Mutations in a nanobody designed against CutA1

The target is the CutA1 divalent ion tolerance protein from Dictyoglomus.

Target sequence: MILTVVTINSLENAEKIANVLLDEKLCACVNIIPEAKSIYIWQGEKKVEMEVIMLIKTEKSKFSELVKRIRELHPYKLPEIIGIPINYGLPEYLEWIKSSLQ

Starting nanobody, numbered sequentially along its chain: QVQLVESGGGLVQAGGSLRLSCAASGATDDITRMTWFRQAPGKEREFVAAVDLKIGTTTYLPSVKGRFTISRDNAKNTVYLQMSSLKPEDTAVYYCGGAVIVRGSGLNRADYWGQGTQVTVSS

Folding the sequences together gives this model.
Amino acid sequence: MILTVVTINSLENAEKIANVLLDEKLCACVNIIPEAKSIYIWQGEKKVEMEVIMLIKTEKSKFSELVKRIRELHPYKLPEIIGIPINYGLPEYLEWIKSSLQ
Amino acid sequence: QVQLVESGGGLVQAGGSLRLSCAASGATDDITRMTWFRQAPGKEREFVAAVDLKIGTTTYLPSVKGRFTISRDNAKNTVYLQMSSLKPEDTAVYYCGGAVIVRGSGLNRADYWGQGTQVTVSS
Repeated sequence: MILTVVTINSLENAEKIANVLLDEKLCACVNIIPEAKSIYIWQGEKKVEMEVIMLIKTEKSKFSELVKRIRELHPYKLPEIIGIPINYGLPEYLEWIKSSLQ
Repeated sequence: QVQLVESGGGLVQAGGSLRLSCAASGATDDITRMTWFRQAPGKEREFVAAVDLKIGTTTYLPSVKGRFTISRDNAKNTVYLQMSSLKPEDTAVYYCGGAVIVRGSGLNRADYWGQGTQVTVSS
């Protein structure tokens, strides 16, 4: 199981991508955090922006296709797409993720 | 070596409609967003509408939302601005802009610009 973290420029884009990923059975669930403050250094300058975070739950076997599909849809040329292994979870919830992707 | 060419401007009475076109040619593959801007005499250029080319999301200046519609024809590499319920305050030179958005949400950004098309709305 992999939790994929994606940062994006708007709630509308997050919702559109989430629906595509669910319809294509590339993930079981997407949580959207509608407002996040991103602070980073870009070309020597500190940047502060308001962004949206997507928490995408899927199986390891779907991750490569998930990343490819997000890149095709994401409005950035260099999107933040980070996979985190899910080592522990409620067993019934993890089984639900698996059955949702069959 | 991107070229953007606007067309469709003109004189129209208040309440009327116009459709602007922006034809893109050249090395357009990296453009991720197309935007319409406008500039009235003595004012700064302002954002009007944008479309994210990969996912199709549209964004509008609040004062034109519901009256203007941005759309695209990927086969013709053309972006349109359908303007309706036009008001004298919509009078401006309208510019098409194209942007390569690497990261961030900058709606006012354009890396490539057309030369503009005049829209005049008479009362």

Every structure and every effect on binding described here is a computed prediction, not a measurement.

Problem: Tag the nanobody variant K54I+G56T+V102T as better, worse or tied with the starting design, the first incumbent.

Solution: Far worse, by prediction, with no reliable placement on the target. Binder K54 hydrogen-bonds to the backbone of target R71, H74 and Y76, which an isoleucine side chain cannot do. V102T adds polarity against target W42, while G56 only grazes target K16. The individual effects cannot be separated.

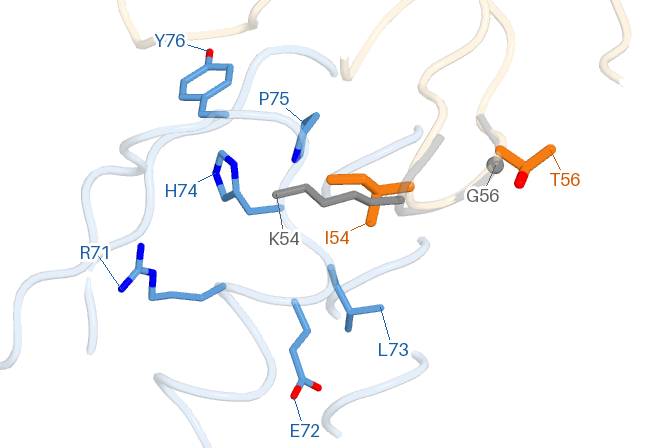
K54I and G56T near target R71, H74 and Y76, with old side chains gray, new ones orange and target residues blue. Throughout, dashed lines are the polar contacts of just the one model drawn; some don't hold up in repeat predictions, and the text doesn't count them.

Problem: Is I55V+G104S a poorer binder than the incumbent?

Solution: Yes, it is predicted to be much poorer, and its pose is uncertain. Binder I55 rests against target helix residues K16 and I17, and G104 skims target N9, E49 and Y76. Valine may fall short of the helix, or serine may restrict a loop that needs glycine.

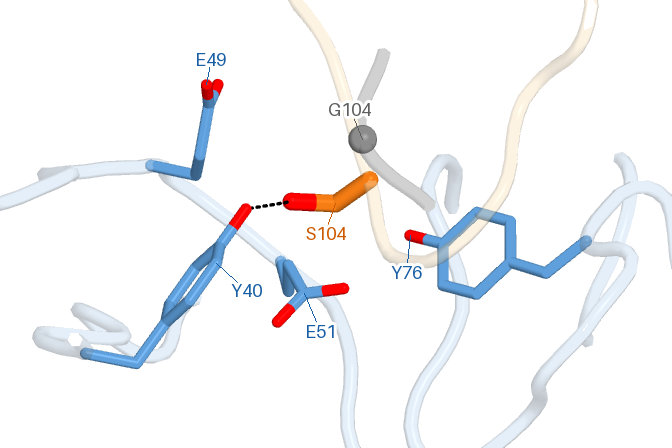
G104S beside target Y40, E49, E51 and Y76.

Problem: What verdict would you give T57S+I101E+L107P?

Solution: Strongly unfavorable; predicted binding drops and no dependable complex emerges. Binder T57 nestles against target E12 and N13, and serine lacks its methyl group. I101E puts a charge where the binder pairs backbones with target K77. Binder L107 has no lasting contact, but proline could reshape its loop, CDR3.

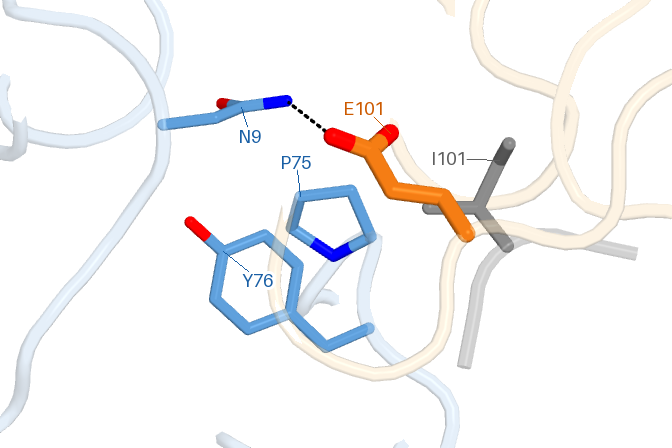
I101E beside target N9, P75 and Y76.

Problem: In which direction does D52R+I101R push binding?

Solution: Steeply downward in the prediction, leaving the pose unresolved. Binder D52 hydrogen-bonds to target N13, and I101 bonds through its backbone to target K77. The long, positive arginines may crowd these sites or repel nearby target lysines.

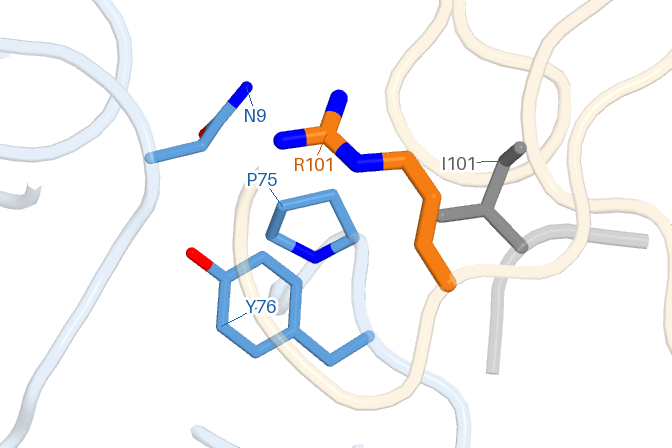
I101R with target N9, P75 and Y76.

Problem: Tag G104I as better, worse or tied.

Solution: Worse, as modelled, with no trustworthy pose. Binder G104 only brushes target N9, E49 and Y76, so its value probably lies in its small size or backbone freedom.

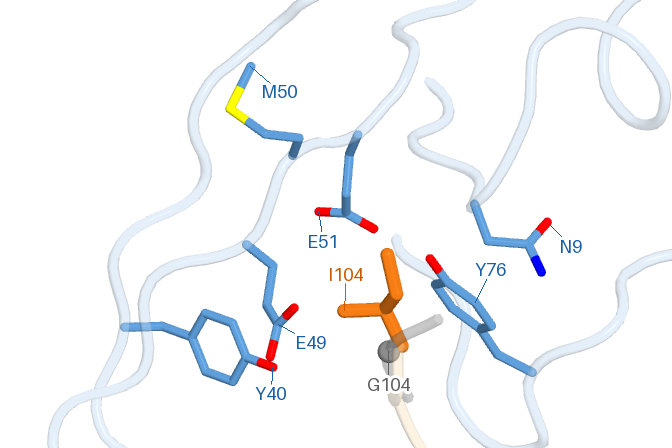
G104I among target N9, Y40, E49 and Y76.

Problem: Is I55S+R103M+S105A a poorer binder than the incumbent?

Solution: Yes, far poorer by prediction, and it cannot be placed reliably. Binder R103 lies against target Y40 and Y76 and forms a salt bridge with target E51, which neutral methionine cannot keep. I55S also shrinks a nonpolar contact with the helix, and S105A removes a hydroxyl near target E49.

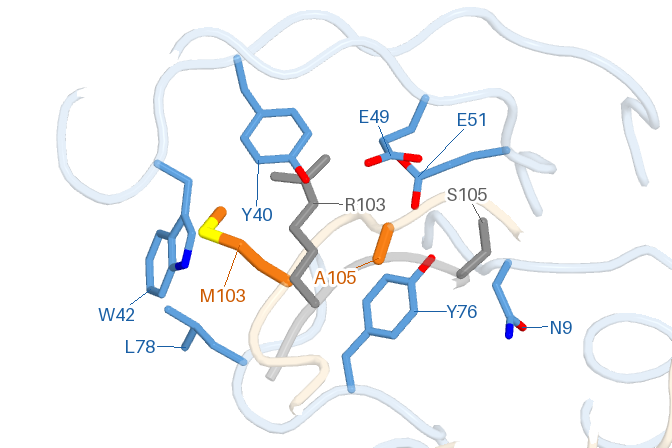
R103M and S105A near target N9, Y40, E49 and E51.

Problem: What verdict would you give S105T?

Solution: Favorable; predicted binding goes up. Serine only skims target N9, E49 and M50, whereas threonine settles against N9 and hydrogen-bonds to E49 through both backbone and side chain. Its extra methyl group probably adds packing and orients the hydroxyl. This variant becomes the incumbent.

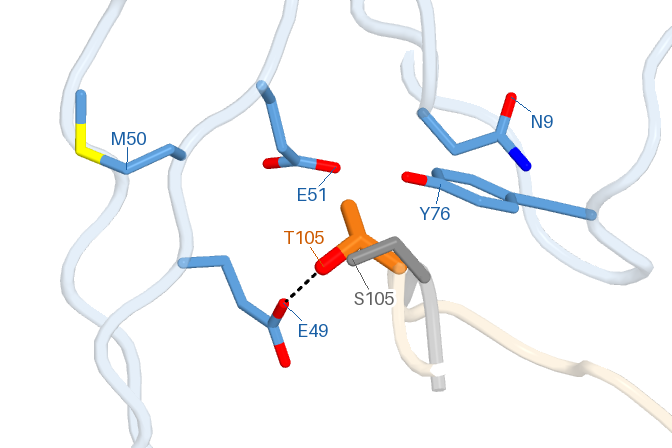
S105T beside target N9, E49 and M50.

Problem: In which direction does D52E+V102Y push binding?

Solution: Upward, as computed. The longer binder E52 hydrogen-bonds to target N9 in place of N13. Binder Y102 keeps the contact with target W42 and the backbone bonds to K77 and L78, and now also leans on K77. Elsewhere, binder I55 gains contact with target N13, and binder R103 bonds to target S38. Either mutation may be responsible, and both join the incumbent.

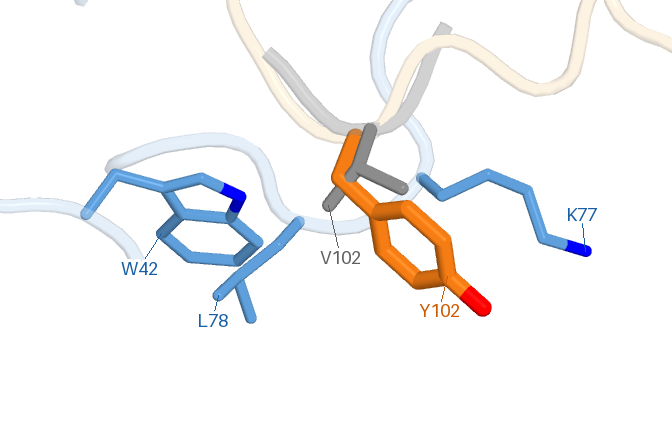
V102Y beside target W42, K77 and L78.

Problem: Tag D30F+T32N+R103E as better, worse or tied.

Solution: Far worse in the prediction, with no settled pose. Binder D30 and T32 both touch target K77, and D30F removes the charge that pairs with it. R103E turns the partner of target E51 into a like charge. Lost charge pairing is a plausible cause.

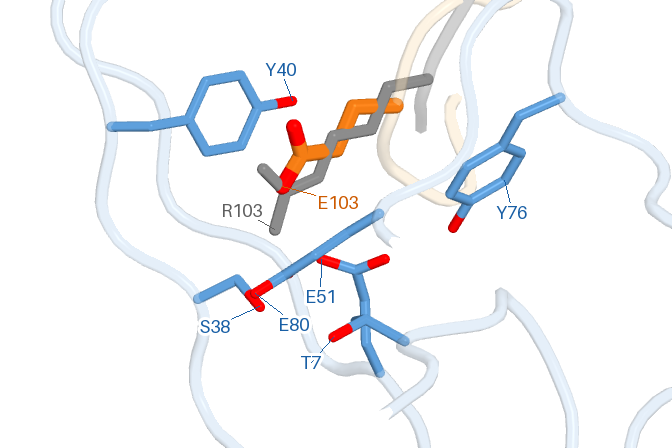
R103E among target S38, Y40, E51 and Y76.

Problem: Is E52P+Y102W a poorer binder than the incumbent?

Solution: Yes, it is expected to bind far more weakly, and its placement is doubtful. Proline gives up the hydrogen bond to target N9 and may distort CDR2, while tryptophan may be too bulky beside target W42 and K77.

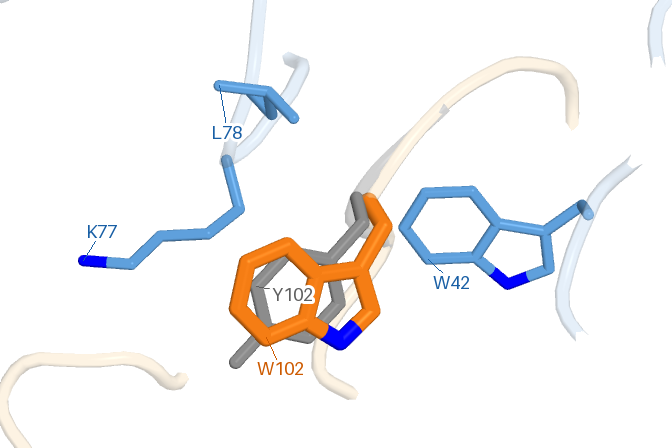
Y102W with target W42, K77 and L78.

Problem: What verdict would you give I55G+I101Y+Y102H?

Solution: Very unfavorable; computed binding falls, with no credible pose. Glycine removes the side chain that covers target N13, K16 and I17. The other mutations alter the stretch that pairs with the backbone of target K77 and L78, so either patch could be responsible.

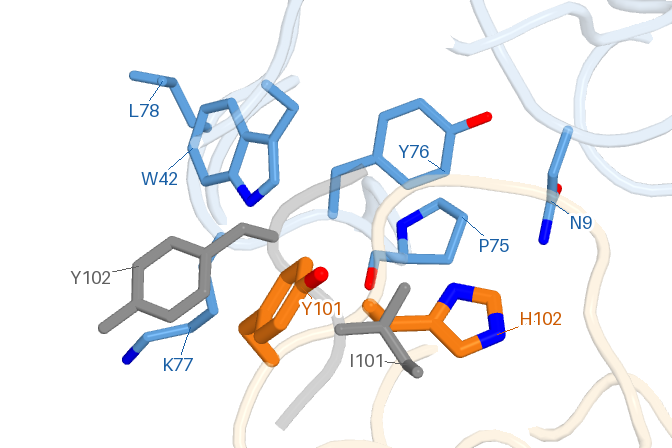
Y102H and I101Y, overlaid on the earlier design's pose, near target W42, P75 and K77.

Problem: In which direction does K54Y+I55Y+Y102D push binding?

Solution: Sharply downward, by prediction, and the pose is indeterminate. The variant loses the lysine that bonds to the target backbone, brings a bulky ring to the helix at target K16 and I17, and offers target W42 a charge instead of an aromatic surface. Any of these could hurt.

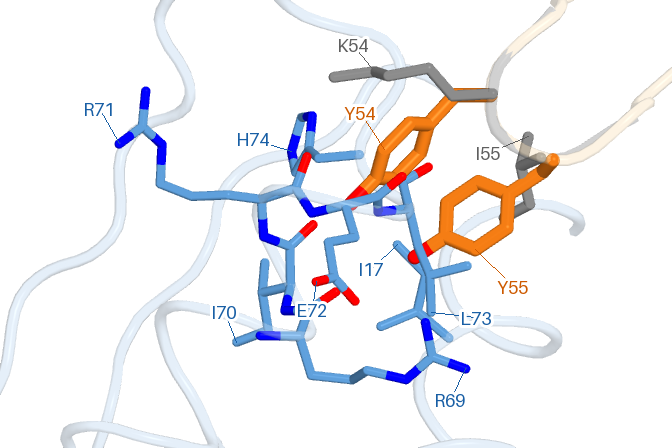
K54Y and I55Y, overlaid on the earlier design's pose, near target I17, R71, L73 and H74.

Problem: Tag T57D as better, worse or tied.

Solution: Far worse, as modelled, with no convincing placement. Binder T57 fits against target E12 and N13 and hydrogen-bonds to N13 and K16. Aspartate might attract target K16, but it lacks threonine's hydroxyl and methyl groups and may repel target E12.

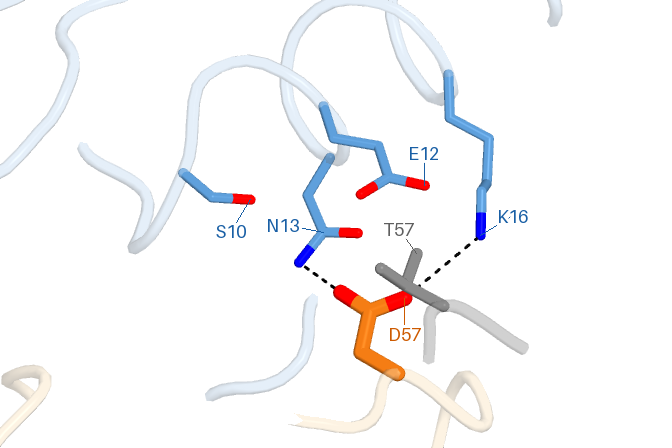
T57D beside target E12, N13 and K16.

Problem: Is T32K+I55L+Y102H a poorer binder than the incumbent?

Solution: Yes, predicted binding is much weaker. Binder L55 keeps the helix contacts and reaches target L73, but binder K32 leaves target K77. Binder H102 retains only target W42, losing the backbone bonds to K77 and L78, and binder K54 loses part of its hold on target H74 to Y76. The new contacts apparently cannot offset a loosened grip on this loop.

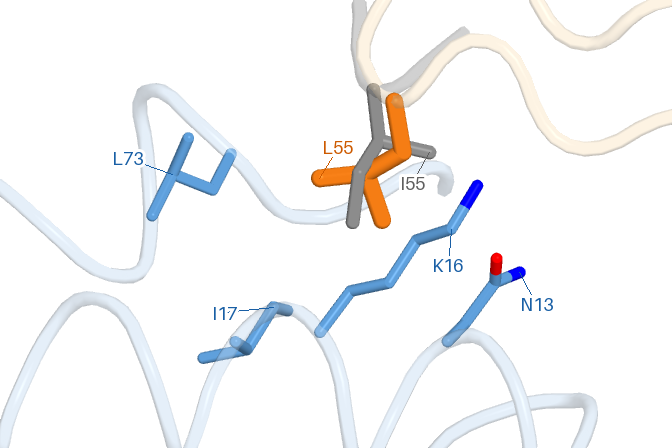
I55L among target N13, K16, I17 and L73.

Problem: What verdict would you give R103W+G104K?

Solution: Strongly unfavorable; modelled binding goes down. Binder W103 lies against target Y40 and W42, giving up arginine's contacts with S38, E51 and Y76. Binder K104 takes over the salt bridge to target E51, but binder T105 loses target N9 and E49. Relocating the charge seems not to preserve the surrounding network.

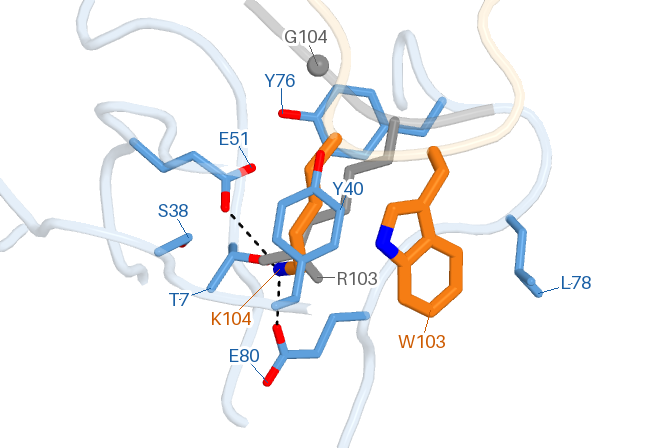
R103W and G104K near target S38, Y40, E51 and Y76.

Problem: In which direction does E52I+R103G push binding?

Solution: Far downward in the prediction, with no reliable complex. Isoleucine cannot make glutamate's hydrogen bond to target N9, and glycine supplies neither a charge for target E51 nor a surface for Y40 and Y76. Both losses may contribute.

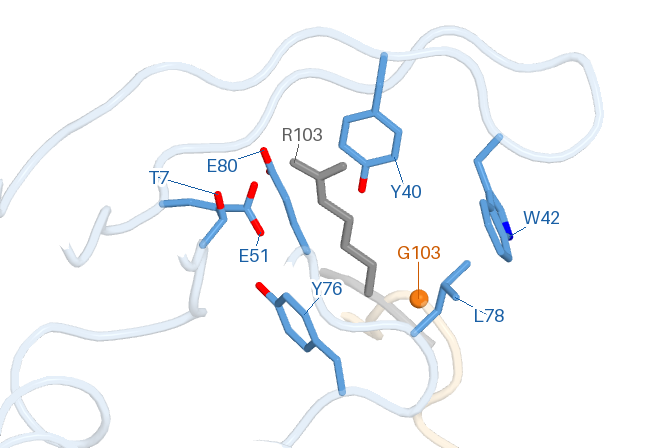
R103G, overlaid on the earlier design's pose, near target Y40, E51 and Y76.

Problem: Tag I55F as better, worse or tied.

Solution: Worse, as computed. The ring keeps target K16 and I17 and trades N13 for V20 and L73. Next door, binder K54 shifts a hydrogen bond from the backbone of target R71 to E72 and stops packing against H74 and P75. The larger residue probably displaces its neighbor.

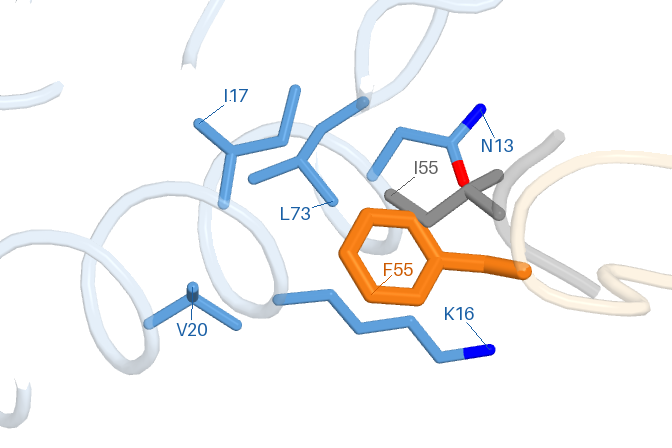
I55F among target K16, I17, V20 and L73.

Problem: Is R103L a poorer binder than the incumbent?

Solution: Yes, far poorer by prediction. Leucine touches target Y40, W42, Y76 and L78, but loses the salt bridge to E51 and the hydrogen bond to S38. This lone mutation suggests that nonpolar packing cannot replace arginine's polar contacts.

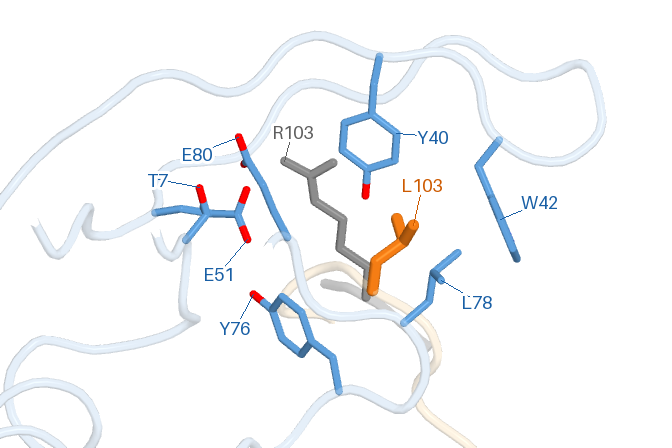
R103L among target Y40, W42, E51, Y76 and L78.

Problem: What verdict would you give G56N+I101V+G106N?

Solution: Favorable; predicted binding rises, though the contacts do not explain why. Binder N56 only grazes target K16, as glycine does, and binder V101 keeps the backbone bond to target K77. Binder N106 loses a faint contact with target E49, and binder K54 no longer rests on target P75. All three mutations are kept.

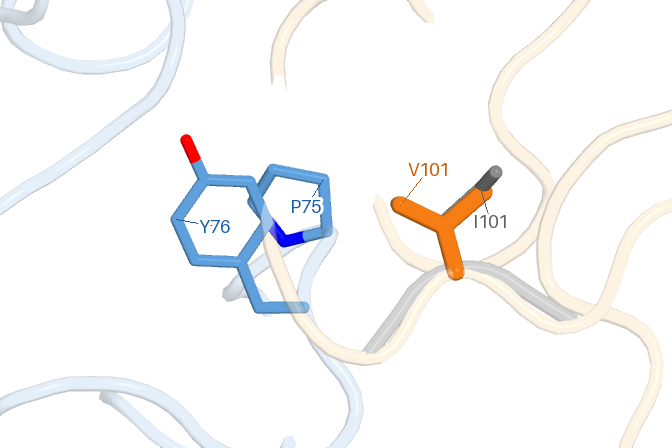
I101V beside target P75 and Y76.

The best design overall carries D52E+G56N+I101V+V102Y+S105T+G106N. It is predicted to bind far better than the start, and its interface is modelled with confidence.

Final sequence: QVQLVESGGGLVQAGGSLRLSCAASGATDDITRMTWFRQAPGKEREFVAAVELKINTTTYLPSVKGRFTISRDNAKNTVYLQMSSLKPEDTAVYYCGGAVVYRGTNLNRADYWGQGTQVTVSS

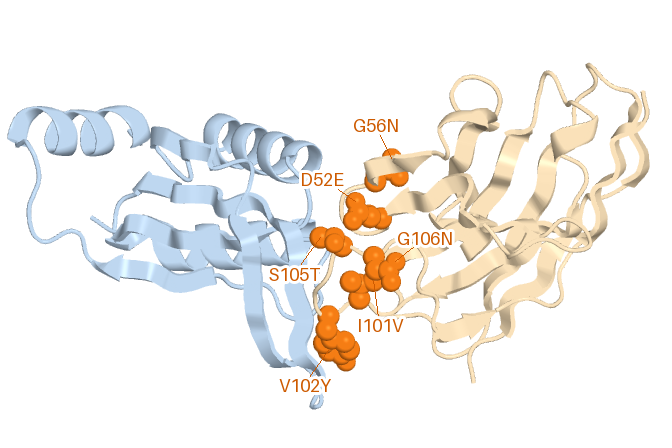
The final complex, with the target pale blue, the binder pale orange and side chains that differ from the start as orange spheres.

In CDR3, the predictions favor arginine at binder position 103, lying against target Y40 and Y76 while bonding to E51 and S38. They also favor backbone pairing with target K77 and L78, supplied in the best design by an aliphatic residue at 101 and a tyrosine at 102 that meets target W42. Glycine suits position 104, and threonine at 105 engages target N9 and E49.

In CDR2, the favored binder has an acidic residue at 52 for target N9 and N13, lysine at 54 for the backbone of target R71, H74 and Y76, and isoleucine at 55 and threonine at 57 against the target helix spanning E12 to I17. Binder D30 in CDR1 pairs with target K77, although it is never mutated alone.

The clearest things to avoid, by prediction, are a nonpolar replacement at 103, aspartate at 57, and extra bulk at 55 or 104. New packing does not appear to pay when it costs the existing hydrogen bonds and salt bridges.